The target is SmtA from Pseudomonas syringae group pathovars incertae sedis, possibly just one domain of the protein.

Target sequence: MVLCHAVLEWLAEPYSILPVLRRLTQDDGWLSLAFYNRDALIYRNLLKGHFRKMRKNDMAGEKQSLTPQQPLDPRELATQLDGLWQVETRSGVRVFHDYMPLEFQARAELTDLLEMELAHRRHPAFAGLGRYLHWMCRPV

The binder is a 67-residue minibinder, starting from: MDIDKLEKILLEIYFKSKEGEEKEIEIEIDGKKYKLKVFRVGLTPFIVDVTNEELVKEYEKILEKIR

The site spans a sheet and its flanking helices. The binder's first helix lies along the target's L110, L114 and L118 and reaches its R121 and R122. A binder strand runs beside the target's H5, and the second helix covers the target's W10 and I17. All structures and binding outcomes here are computed, not measured.

## Mutant 1: D4K

D4K leaves the predicted ranking about level. The aspartate in the binder's first helix forms salt bridges with the target's R121 and R122, whereas lysine only grazes R121 and L118. These bridges appear dispensable, so the parent sequence, our best design so far, stays.

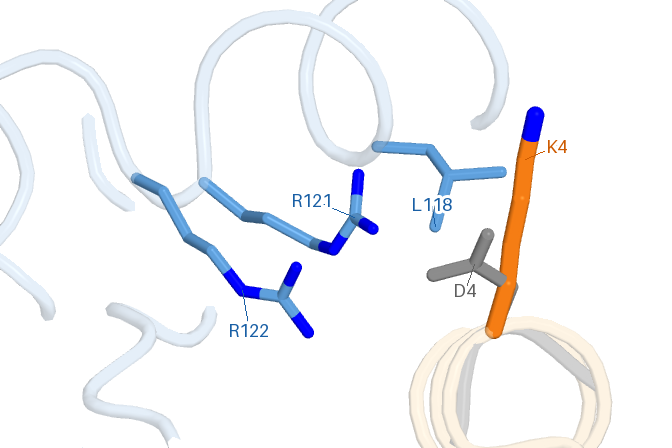
D4K near the target's L118, R121 and R122, with the old side chain gray, the new one orange and target residues blue. Throughout, dashed lines are the polar contacts of just the one model drawn; the discussion ignores those that don't recur across predictions.

## Mutant 2: F15Q

With F15Q, the modelled interaction hardly changes. The first-helix phenylalanine touches the target's R94, H97, L110, L113, L114 and E117. Glutamine keeps R94 and L114 and hydrogen-bonds to H97, which may offset the lost packing. The edit is not kept.

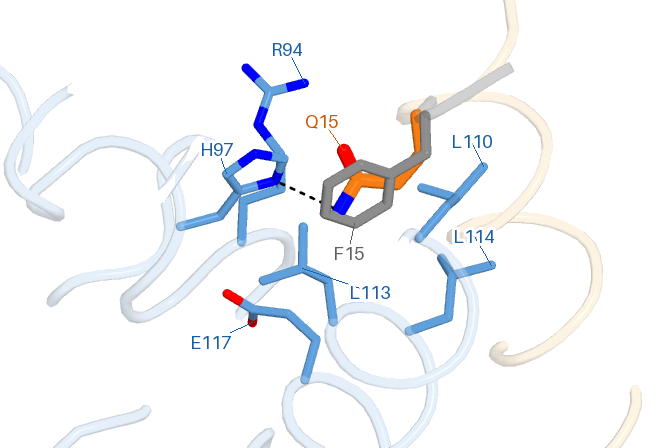
F15Q among the target's R94, H97, L110, L113, L114 and E117.

## Mutant 3: P45V/L63I

P45V/L63I comes out ahead in the prediction and becomes the parent sequence. Binder position 45, in the third strand, only brushes the target's H5 and A6, with valine also grazing Y132. Position 63, in the second helix, makes no lasting target contact either way. Contacts don't explain the gain. Valine suits a strand better than proline, but neither edit is tested alone.

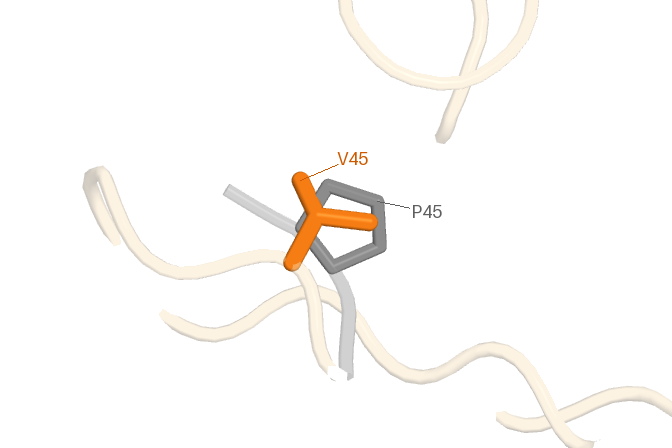
P45V, with no target residue close enough to draw.

## Mutant 4: L6F/L55Y

L6F/L55Y is strongly disfavored by the calculation. In the binder's first helix, F6 adds the target's L3, S32 and H134 to leucine's contacts with M1 and M136. In the second, Y55 trades the target's I17 and L21 for L3 and L24, hydrogen-bonding to L3's backbone. The binder's I47 loses its backbone bond to the target's H5. The larger rings may disturb the fit, though either edit could be responsible.

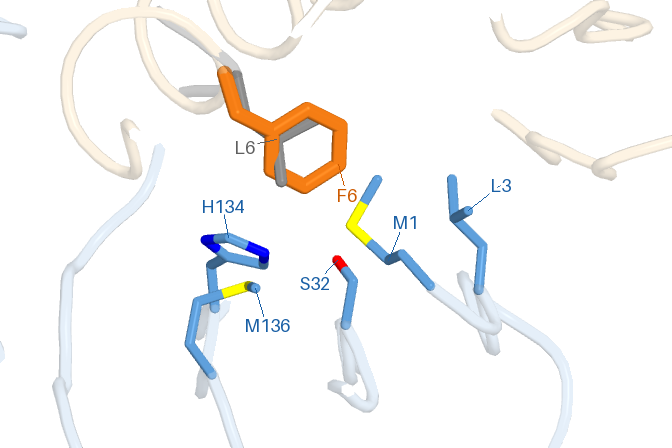
L6F beside the target's M1, L3, S32, H134 and M136.

## Mutant 5: I62L

I62L ranks lower in the prediction. This second-helix isoleucine rests against the target's V7, W10 and L11, and leucine loses L11. The binder's E58 also slips off the target's I17. Since the two side chains are isomers, shape probably matters here as well as hydrophobicity.

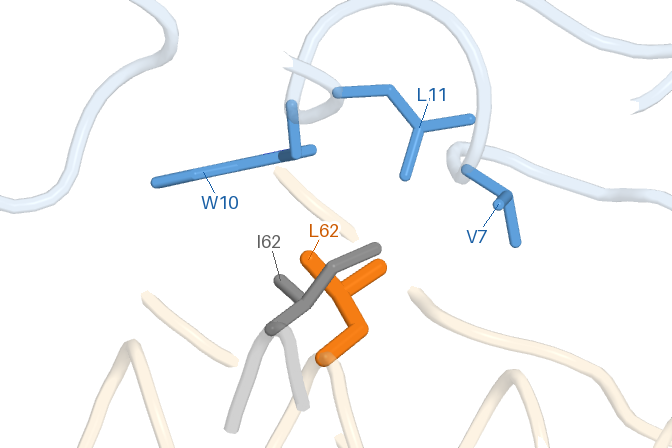
I62L against the target's V7, W10 and L11.

## Mutant 6: F46A

The modelled interaction gets weaker with F46A. The third-strand phenylalanine lies against the target's A6 and W10, while alanine scarcely reaches H5 and A6. The binder's T44 also loses its hydrogen bond to the target's Y132. Removing the ring likely leaves a gap beside the tryptophan.

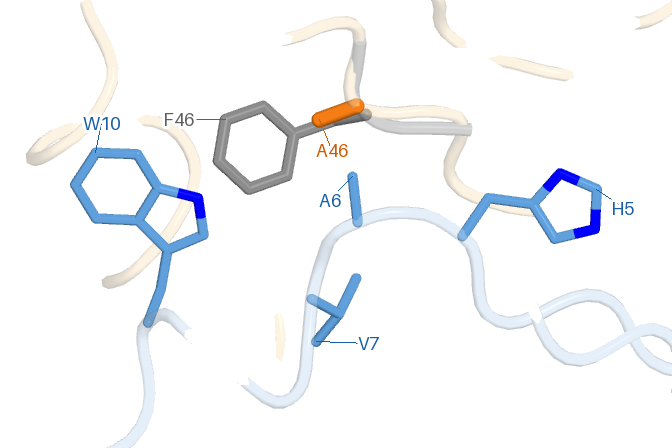
F46A near the target's H5, A6, V7 and W10.

## Mutant 7: E12I/F15K

E12I/F15K falls far behind in the prediction. In the parent sequence, both first-helix residues touch the target's L114, with F15 covering the surrounding patch. The mutant cannot be placed reliably, so its contacts are unknown. Glutamine was tolerated at 15, but a positive charge near the target's leucines and R94 may not be. E12I could also contribute.

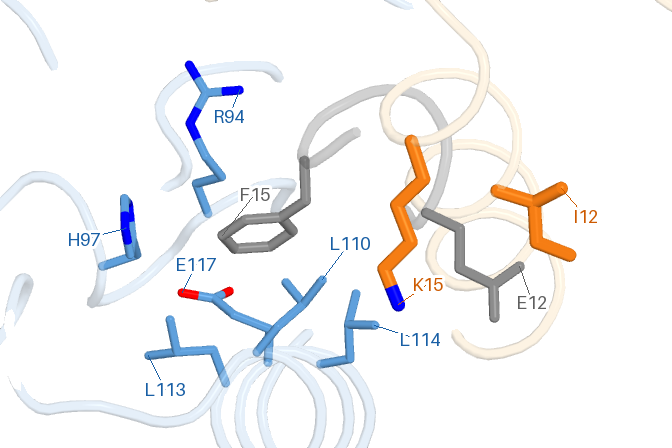
E12I/F15K laid onto the earlier pose, by the target's R94, H97, L110, L113, L114 and E117.

## Mutant 8: T44F

The calculation has no real preference for or against T44F. The third-strand threonine touches the target's W10 and hydrogen-bonds to Y132. Phenylalanine keeps W10, adds Y36 and Q69, and bonds to Y132 through its backbone. Meanwhile the binder's I47 loses its backbone bond to the target's H5, so gains and losses may cancel. Threonine stays.

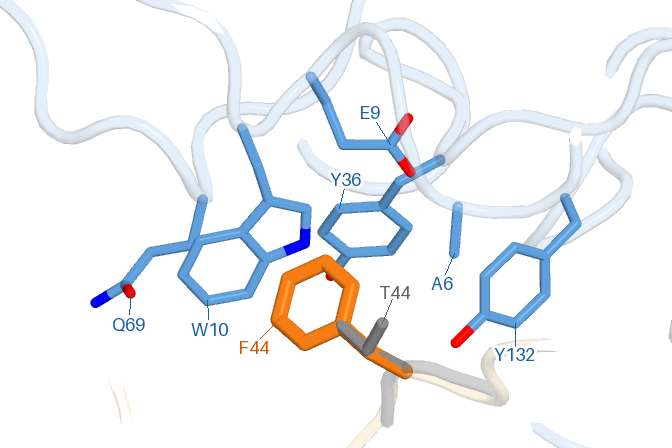
T44F among the target's A6, E9, W10, Y36, Q69 and Y132.

## Mutant 9: E58I

E58I is favored by the calculation and joins the parent sequence. Both residues at this second-helix position contact the target's I17, but isoleucine offers it a nonpolar partner without a charge, a plausible source of the gain. A backbone hydrogen bond also appears between the binder's D49 and the target's L3.

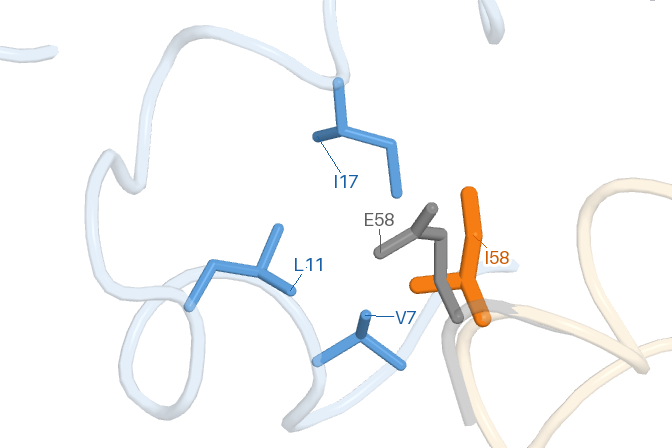
E58I near the target's V7, L11 and I17.

## Mutant 10: L6R/I66V

With L6R/I66V, the modelled interaction gets much weaker. The binder's R6 still touches the target's M1 and M136, and V66, in the second helix, still touches W10. However, the binder's M1 and I3 both lose the target's M136. Arginine may sit poorly between methionines, though the shorter valine could share the blame.

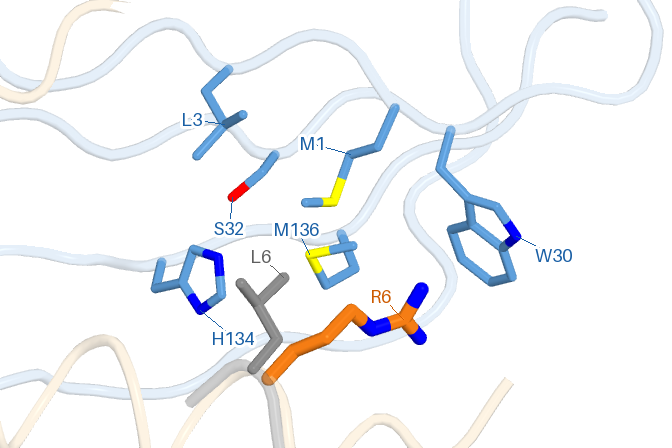
L6R beside the target's M1, L3, W30, S32, H134 and M136.

## Mutant 11: E19D/K37Y

E19D/K37Y ranks about the same and is not kept. Neither binder position, 19 in a loop or 37 in the second strand, holds a target contact before or after. The third strand's backbone bonds to the target's L3 and H5 disappear without an evident predicted cost.

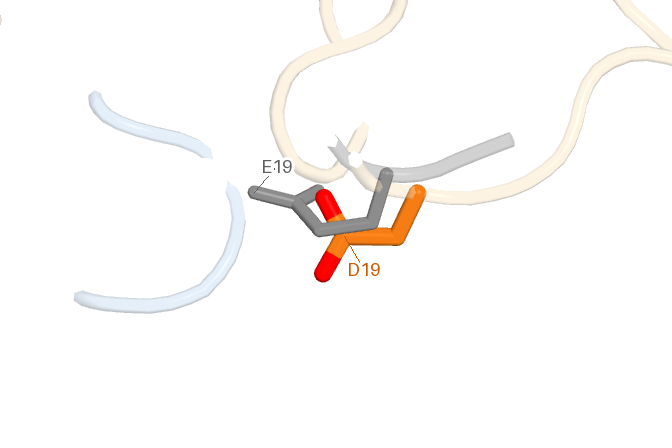
E19D, with no target residue within drawing range.

## Mutant 12: E53K

E53K makes little difference to the prediction, and the parent sequence stands. Neither residue at this second-helix position engages the target, which probably explains why reversing the charge is tolerated.

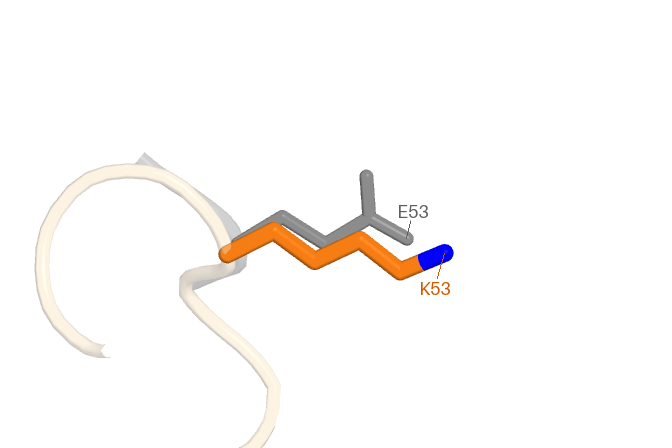
E53K, with no target residue near enough to show.

## Mutant 13: Y34A/I47P

Y34A/I47P ranks far lower. The binder's Y34, in the second strand, loses the target's M1. Position 47 loses its packing on the target's L3 and H5 and its backbone bond to H5, and the binder's D49 lets go of L3. Proline lacks an amide hydrogen and may distort the strand, but its effect can't be separated from losing the tyrosine.

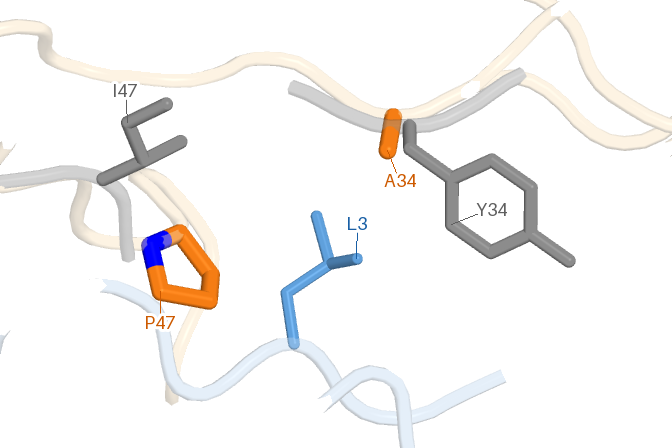
Y34A/I47P near the target's L3, with the old binder laid onto the new pose.

## Mutant 14: I47W/L55F

I47W/L55F comes out even in the prediction and is not carried forward. The binder's W47 still touches the target's H5, but loses L3 and the backbone bond. F55 keeps leucine's contact with the target's C4 and adds V7 and L21. Extra nonpolar packing may compensate for the lost strand pairing.

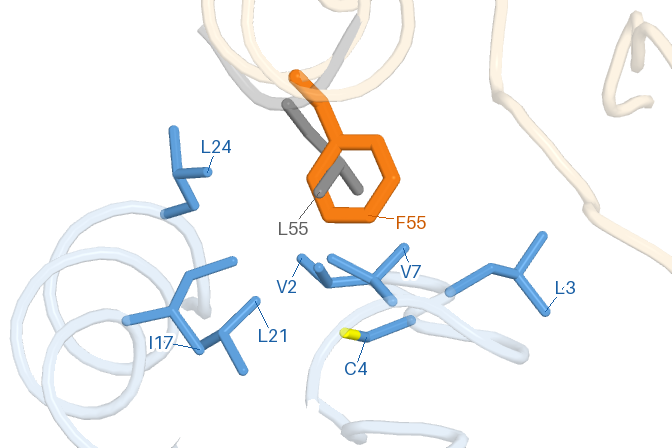
L55F among the target's V2, L3, C4, V7, I17, L21 and L24.

## Mutant 15: I3T/E7R

The calculation strongly disfavors I3T/E7R. In the binder's first helix, I3 rests on the target's W30 and M136, while E7 hydrogen-bonds to S91 and H134 and forms salt bridges with R121 and R122. Neither replacement holds a contact, and the binder shifts position. Repulsion between arginines is a likely factor, possibly alongside the loss of isoleucine's packing.

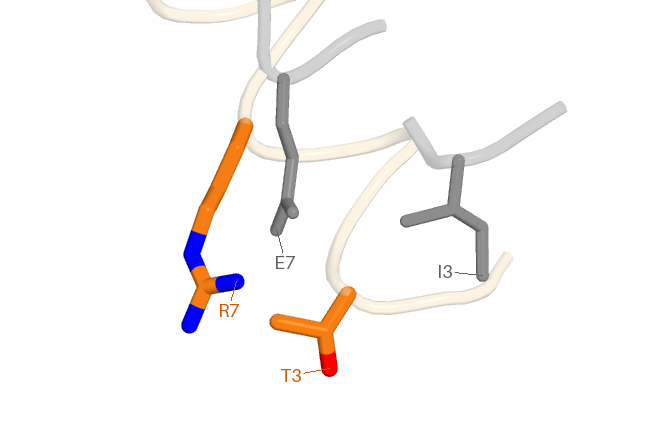
I3T/E7R, with the old binder laid onto the new pose and no target residue close enough to draw.

## Mutant 16: E7L

E7L comes out behind in the prediction. Leucine touches the target's S91 and H134 but cannot reproduce glutamate's hydrogen bonds or its salt bridges to R121 and R122. This single edit suggests that the polar pocket needs the binder's carboxylate.

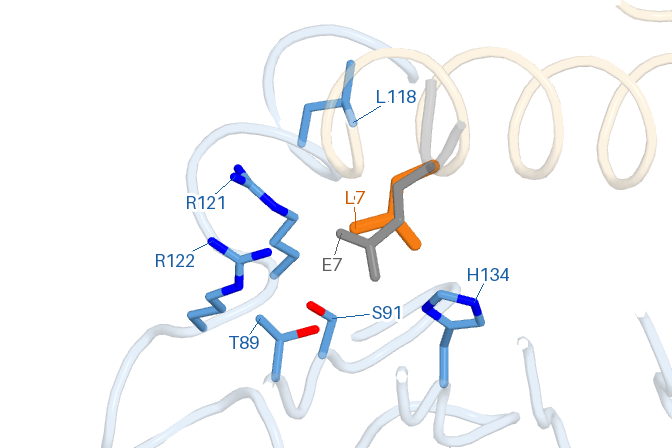
E7L among the target's T89, S91, L118, R121, R122 and H134.

## Mutant 17: D4E/I47V

D4E/I47V leaves the modelled interaction essentially unchanged and is not kept. The binder's E4 only skims the target's L118 and R121, losing aspartate's salt bridges. V47 gives up the target's L3 but keeps both packing and backbone bonding to H5. Position 4 again looks forgiving.

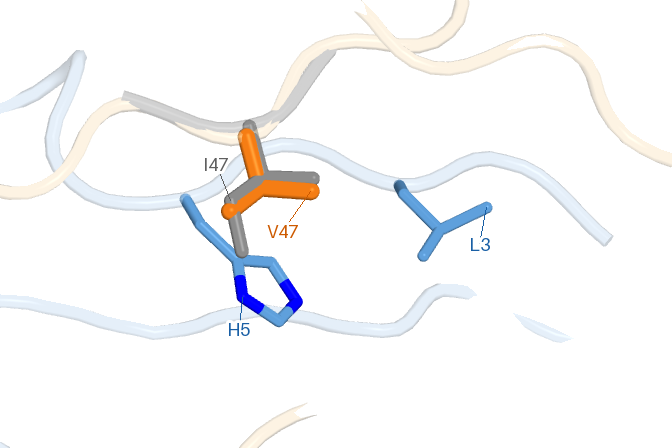
I47V beside the target's L3 and H5.

## What the target wants

The best design carries P45V, E58I and L63I. It ranks far above the start, with a confidently predicted interface.

Final sequence: MDIDKLEKILLEIYFKSKEGEEKEIEIEIDGKKYKLKVFRVGLTVFIVDVTNEELVKIYEKIIEKIR

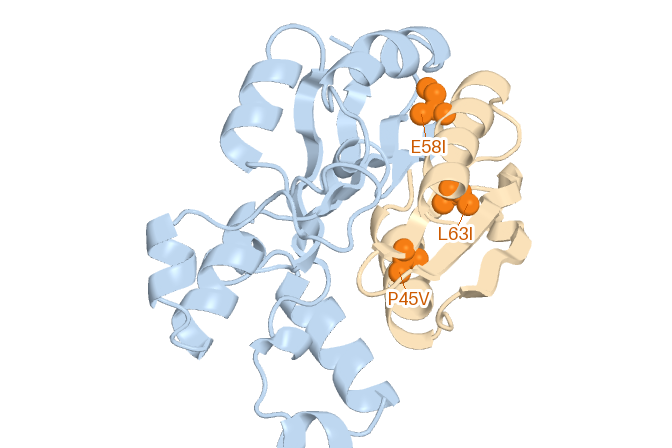
The final complex, with the target pale blue, the binder pale orange and the changed side chains as orange spheres.

The predictions favor an acidic residue at binder position 7, facing the target's R121 and R122. They also favor nonpolar cover for the target's W10 and I17, with an aromatic ring at binder position 46 and isoleucines at 58 and 62. Binder V45 and I63 are favored as a pair, while positions 4, 15, 44 and 53 accept the single substitutions tried.

The calculations argue against leucine at binder position 7 or 62 and alanine at 46. Paired edits suggest, less certainly, avoiding a positive charge at 6, 7 or 15, proline at 47, and F6 together with Y55.